# Design review: a nanobody against TusA

The starting design is a 119-residue nanobody that sits on a mostly helical face of the sulfurtransferase TusA from Pseudomonadota. All structures and changes in binding described here are computed, not measured.

Target sequence: MTTSILDISINHHLDTQGLICPEPVMMLHRTVRKADGGDIIEILATDPATTRDIPNFCRHLGHTLVHQETLNDAPTYRYLVKKKSA

Starting design: QVQLQESGGGLVQPGGSLRLSCAASGFTISDAIMSWVRQAPGEGREWVSTILVDVGMPYYADSVKGRFTIARDNVKNTLYLLMDSLKSDDTAVYYCARDPLLSEEFEYWGQGTQVTVSS

Predicted starting complex, target first:
Amino acid sequence: MTTSILDISINHHLDTQGLICPEPVMMLHRTVRKADGGDIIEILATDPATTRDIPNFCRHLGHTLVHQETLNDAPTYRYLVKKKSA
Amino acid sequence: QVQLQESGGGLVQPGGSLRLSCAASGFTISDAIMSWVRQAPGEGREWVSTILVDVGMPYYADSVKGRFTIARDNVKNTLYLLMDSLKSDDTAVYYCARDPLLSEEFEYWGQGTQVTVSS
Repeated sequence: MTTSILDISINHHLDTQGLICPEPVMMLHRTVRKADGGDIIEILATDPATTRDIPNFCRHLGHTLVHQETLNDAPTYRYLVKKKSA
Repeated sequence: QVQLQESGGGLVQPGGSLRLSCAASGFTISDAIMSWVRQAPGEGREWVSTILVDVGMPYYADSVKGRFTIARDNVKNTLYLLMDSLKSDDTAVYYCARDPLLSEEFEYWGQGTQVTVSS
């Protein structure tokens, strides 16, 4: 069942707008290393490479991509990533 | 006290291969995100490849994807770049970098090794 994304509590906010590969995924990796298992990390990005790189990050490392959307700006991409439990 | 030293560059014909090494001292590479960047004469720095060393997950620039392979050896504390199918456009000084940022916020940066691809 789909949980309302508007009701999800966000533990970390990561703004990577204006940055390009590999910087958004590097920042995500650093944040995930410091996060607790189960934490929700919100990522904002403008680099279209993140539409490939962030899902691949989650899949390879066992994290959950809870939400992914394209906002109407230039465009801005928004991701919610849940760190796997230990 | 952190030092990075690149080696393995040289002169090679188009289609050739080289393996670059980056020996790290003063830190453990598995604690870091490591990258290769290159700079041709008169040009800015171009990101080539990055590896999340602790988990071994690599990323590549589109211009080198399928031809270059980034690897690490945590025991030797060494980063590698295996370059195949080299083209003249790959001619550059290649640097390894710890936690590289394209905005010139590199904390640490090697001396570089020259790769020249010419017929």

Numbering is sequential along each chain rather than by an antibody scheme. The binder's CDR2 supplies much of the interface, meeting target His29, Arg33 and residues from Asp53 to Leu61. CDR1 lies against target Met26 and His29, CDR3 reaches target Glu23, and framework Trp47 covers target Cys21 and Pro22. Each candidate is built on, and compared with, the best design so far, called the baseline.

1. The first candidate changes tyrosine 59 to glycine and leucine 102 to histidine, and is predicted to impair binding severely. In the baseline, CDR2 Tyr59 rests on target Val25 and Asp53, while CDR3 Leu102 forms a backbone hydrogen bond with target Glu23. The candidate cannot be placed reliably. Removing the aromatic ring is a plausible cause, though neither edit is isolated.

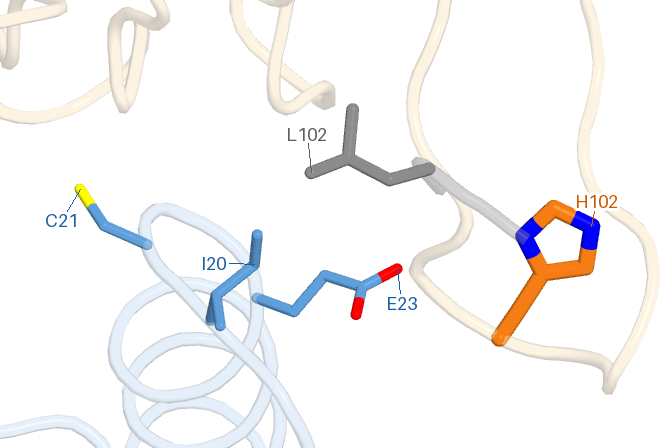
Leucine 102 to histidine is overlaid on the baseline pose, with the old side chain gray, the new one orange and target Ile20, Cys21 and Glu23 blue. The close-ups each come from a single predicted structure, whose polar contacts are dashed; the text counts only contacts that most of the models share.

2. With leucine 52 to glutamine and leucine 101 to histidine, the model suggests a worse binder than the baseline. CDR2 position 52 keeps target His29 but loses Phe57, and CDR3 position 101 leaves target Glu23 to graze Arg30. Binder Tyr59 gains a hydrogen bond to target His29 as binder Asp54 loses one. The polar replacements may pack less well than leucine.

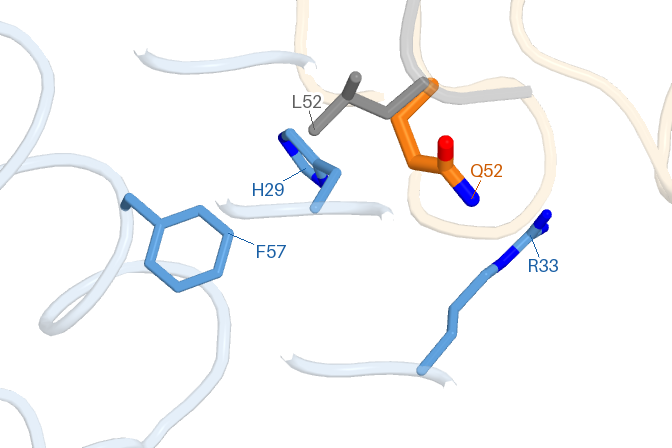
Leucine 52 to glutamine is shown beside target His29, Arg33 and Phe57.

3. The binder is altered by isoleucine 33 to glutamine and aspartate 99 to methionine, and its predicted grip loosens greatly. CDR1 Ile33 originally lies against target Met26 and His29, while CDR3 Asp99 only brushes target Met26 and Arg30. No dependable pose emerges. A polar amide may be a poor partner for the target's methionine.

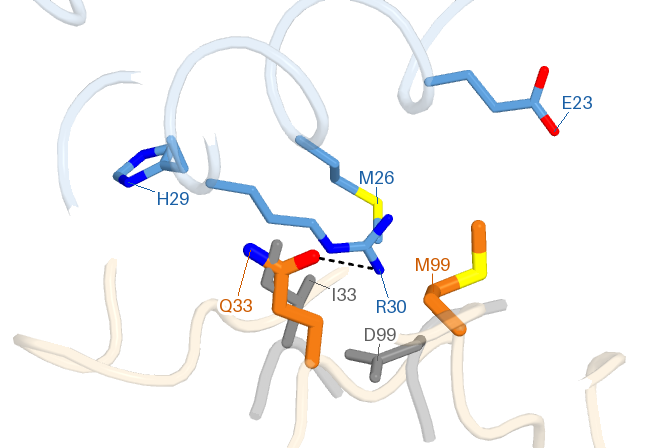
Isoleucine 33 to glutamine and aspartate 99 to methionine appear with target Met26, His29 and Arg30.

4. Serine 30 to glycine with methionine 57 to arginine is a large computed regression. CDR1 Ser30 hardly meets target Arg33, whereas CDR2 Met57 nestles against target Asn56, Phe57 and His60. The new placement is uncertain, but a charge in that partly aromatic patch seems the likelier problem.

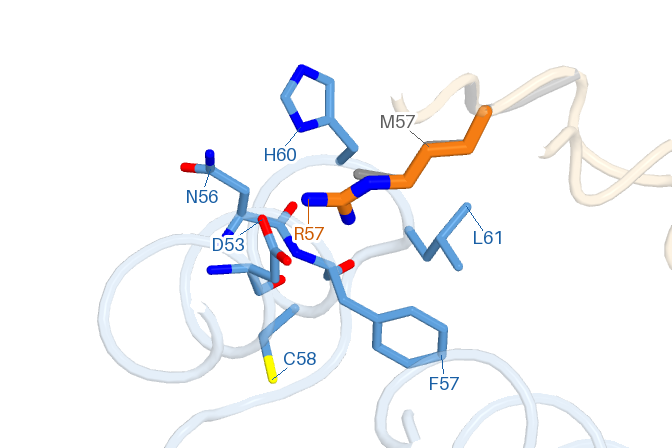
Methionine 57 to arginine is overlaid on the baseline pose near target Asn56, Phe57 and His60.

5. For proline 100 to leucine and glutamate 104 to phenylalanine, both in CDR3, the prediction is enhanced binding. Where proline only skims target Met26, Leu100 covers both Pro22 and Met26, plausibly burying more hydrophobic surface. Position 104 has no steady contact before or after, so contacts leave its role unexplained. Both edits carry forward.

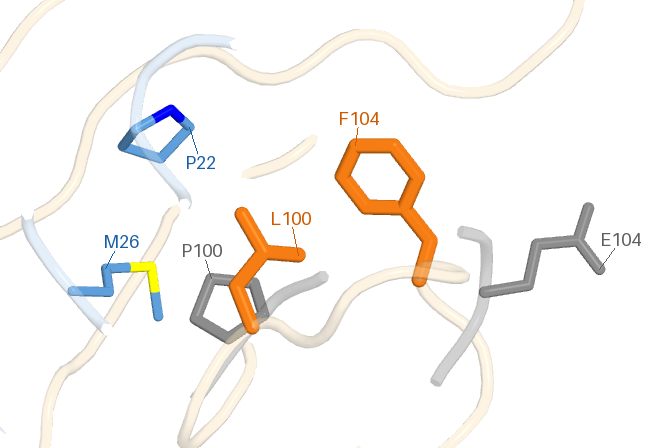
Proline 100 to leucine and glutamate 104 to phenylalanine appear with target Pro22 and Met26.

6. Leucine 52 to phenylalanine with aspartate 54 to glutamate is expected to lower affinity sharply. Phe52 trades target Phe57 for Val25 and Met26. Nearby in CDR2, position 54 loses its salt bridge to target Arg33 and its hydrogen bond to target His29. The charge is unchanged, so glutamate's extra length or the neighboring ring may disturb the geometry.

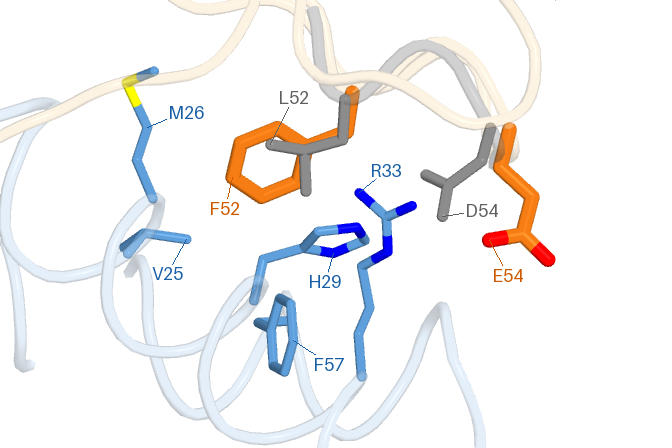
Leucine 52 to phenylalanine and aspartate 54 to glutamate appear with target Met26, His29 and Arg33.

7. Modeled next are tyrosine 59 to histidine and leucine 100 to tyrosine, which appear to impair binding severely. Baseline Tyr59 contacts target Val25 and Asp53, and Leu100 contacts target Pro22 and Met26. With no trustworthy pose, the cause is conjectural: histidine may cover too little, or the new tyrosine may crowd its site.

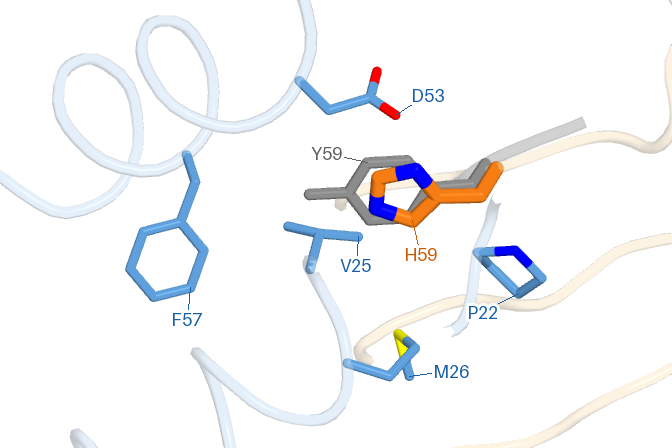
Tyrosine 59 to histidine is shown beside target Val25, Met26 and Asp53.

8. The candidate with isoleucine 33 to tyrosine and leucine 100 to asparagine looks like a far worse binder in the model. Tyr33 gains hydrogen bonds to target His29 and the Arg30 backbone but leaves Met26. Asn100 has no lasting contact, and binder Leu52 loses target Phe57. The new polar bonds apparently fail to offset the lost packing.

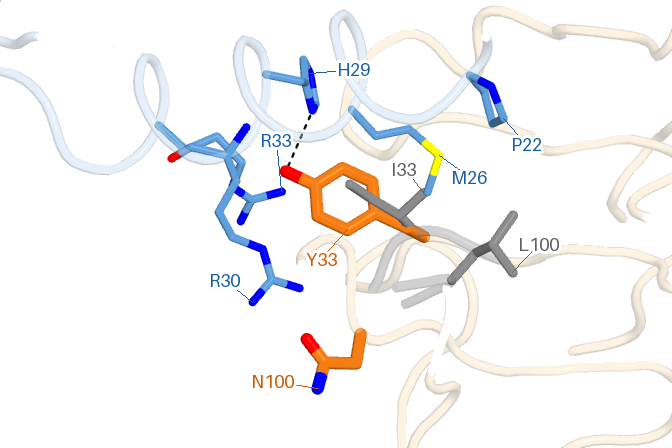
Isoleucine 33 to tyrosine and leucine 100 to asparagine appear with target Met26, His29 and Arg30.

9. Changing aspartate 99 to phenylalanine and leucine 100 to serine tightens the predicted grip. Position 99 exchanges the baseline's salt bridge with target Arg30 for packing against Met26, a good chemical match for an aromatic ring. Ser100 makes no steady contact. The pose also shifts: binder Ile33 leaves target Met26 and His29, while binder Tyr59 gains Met26 and a hydrogen bond to His29. The benefit may lie in this wider rearrangement. Both edits carry forward.

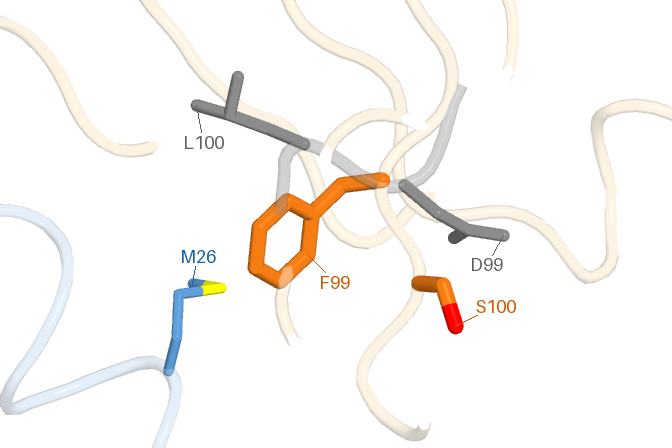
Aspartate 99 to phenylalanine and leucine 100 to serine appear near target Met26, with the old binder overlaid on the new pose.

10. Isoleucine 33 to leucine with leucine 52 to phenylalanine is a computed regression. Position 33 goes from grazing target Arg33 to resting on Met26, and Phe52 retains target Met26 and His29. However, binder Tyr59 and Leu101 both lose that methionine, suggesting that the new side chains displace useful neighbors.

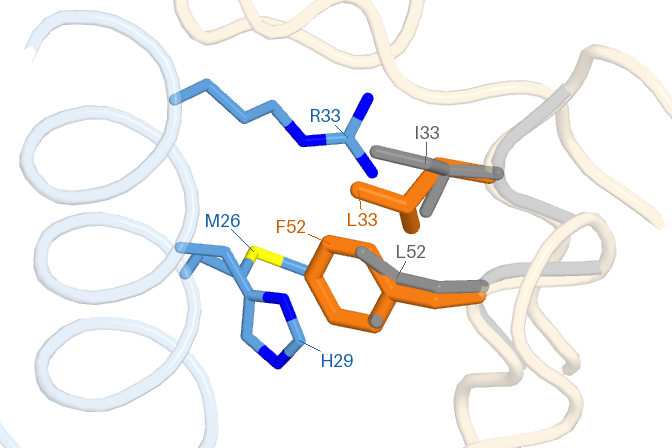
Isoleucine 33 to leucine and leucine 52 to phenylalanine appear with target Met26, His29 and Arg33.

11. For valine 55 to threonine and leucine 101 to arginine, the prediction is greatly reduced binding. CDR2 Val55 touches target Leu61 and has a backbone hydrogen bond with His60. Baseline Leu101 now spans target Met26, Arg30 and Arg33. The candidate finds no reliable pose, perhaps because those two arginines repel the added one.

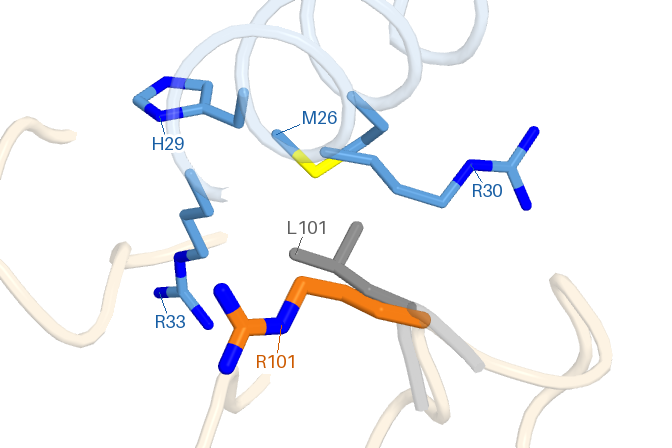
Leucine 101 to arginine is overlaid on the baseline pose near target Met26, Arg30 and Arg33.

12. Threonine 50 to aspartate with tyrosine 59 to isoleucine is expected to lower affinity steeply. CDR2 Thr50 sits against target Met26, and Tyr59 covers target Val25, Met26, His29 and Asp53. The new pose is unresolved. Burying a carboxylate beside methionine could be costly, as could losing tyrosine's ring and hydrogen bond.

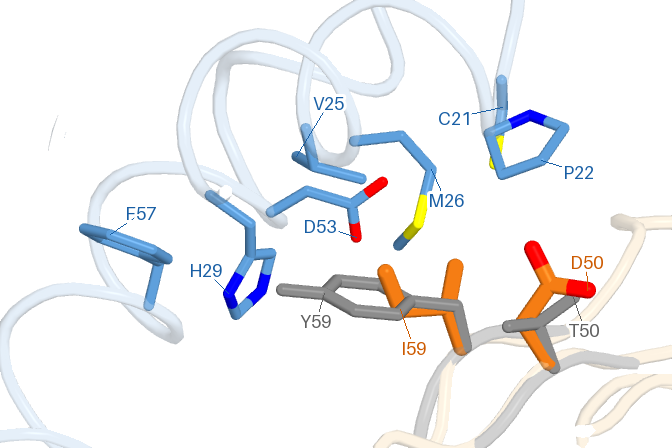
Threonine 50 to aspartate and tyrosine 59 to isoleucine are overlaid on the baseline pose near target Val25, Met26 and His29.

13. This candidate models aspartate 54 to tryptophan and phenylalanine 104 to tyrosine, and appears to impair binding severely. Trp54 forfeits the salt bridge to target Arg33 and finds no steady partner. In the shifted baseline, Phe104 lies across target Glu23, Met26, Met27 and Arg30, whereas Tyr104 keeps only Met27 and Arg30. Either loss could matter.

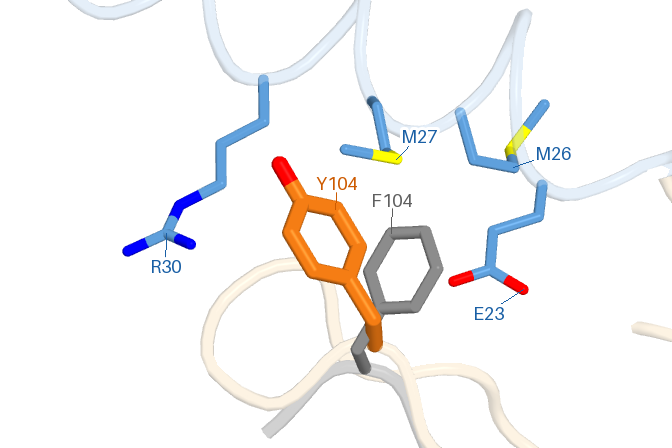
Phenylalanine 104 to tyrosine is shown beside target Glu23, Met26, Met27 and Arg30.

14. With tyrosine 59 to phenylalanine and phenylalanine 104 to glutamine, the model suggests a far worse binder. Phe59 keeps target Val25 and Asp53 but loses Met26 and His29, having no hydroxyl to form the hydrogen bond. Gln104 only brushes target Glu23 and Met27, probably a poor substitute for a ring on this methionine-rich surface.

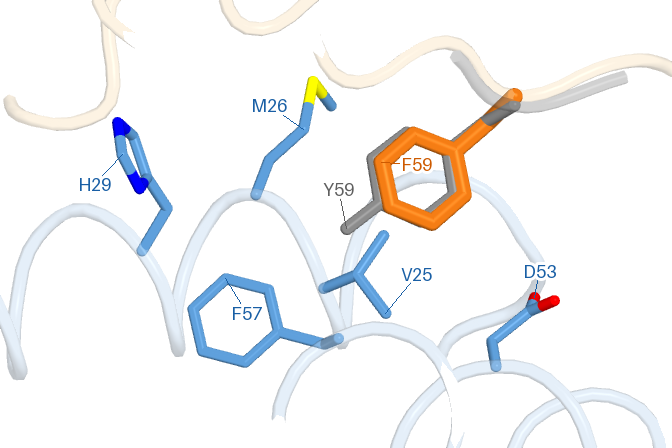
Tyrosine 59 to phenylalanine is shown beside target Val25, Met26, His29 and Asp53.

15. The binder is altered by glycine 56 to alanine and phenylalanine 104 to leucine, and its predicted grip loosens greatly. CDR2 Gly56 makes a backbone hydrogen bond with target His60, and Phe104 covers target Met26 and Met27. No convincing pose remains. Alanine may strain the loop, or leucine may cover the methionines less well.

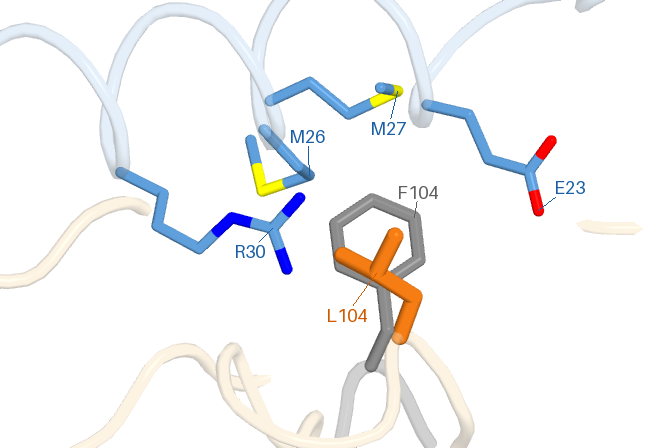
Phenylalanine 104 to leucine is shown beside target Glu23, Met26, Met27 and Arg30.

16. Leucine 52 to valine with leucine 102 to glutamate is a computed improvement. Val52 retains target Met26 and His29, and binder Ile33 regains that methionine, perhaps because valine leaves more room. Glu102, like the leucine it replaces, only grazes target Arg30, although its charge may suit that basic neighborhood. Both edits carry forward.

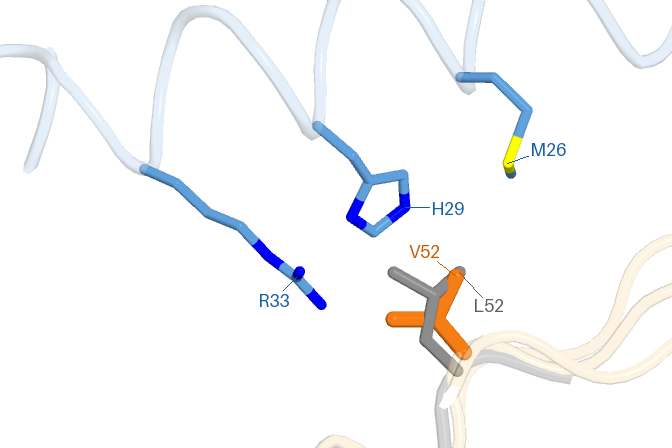
Leucine 52 to valine is shown beside target Met26, His29 and Arg33.

Candidate 16 is the best design overall, with a confidently modeled interface and far better predicted binding than the start. It carries Val52, Phe99, Ser100, Glu102 and Phe104.

Final design: QVQLQESGGGLVQPGGSLRLSCAASGFTISDAIMSWVRQAPGEGREWVSTIVVDVGMPYYADSVKGRFTIARDNVKNTLYLLMDSLKSDDTAVYYCARFSLESFEFEYWGQGTQVTVSS

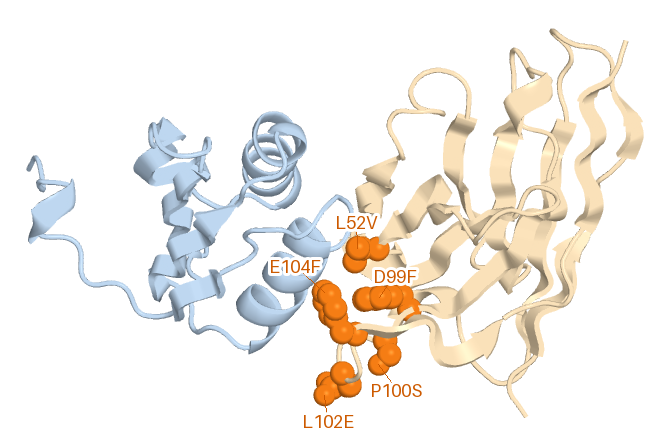
The final complex shows the target in pale blue and the binder in pale orange, with side chains that differ from the start as orange spheres.

Because every edit comes paired, preferences at single positions are inferences. The predictions favor enclosing target Met26 with the binder's Ile33, Thr50, a compact aliphatic residue at 52, Leu101, and phenylalanines at 99 and 104. Around that core, they favor Tyr59 for its ring and its hydrogen bond to target His29, and Asp54 for its salt bridge to target Arg33. Binder Val55, Gly56 and Met57 hold the region around target His60, while binder Trp47 covers target Cys21 and Pro22. Binder positions 100 and 102 accept polar side chains in the final pose. The predictions argue against giving the binder charge at 50 or 57, glutamine or tyrosine at 33, glutamine or phenylalanine at 52, or arginine at 101, and against replacing Asp54, Tyr59 or Phe104, even with close relatives.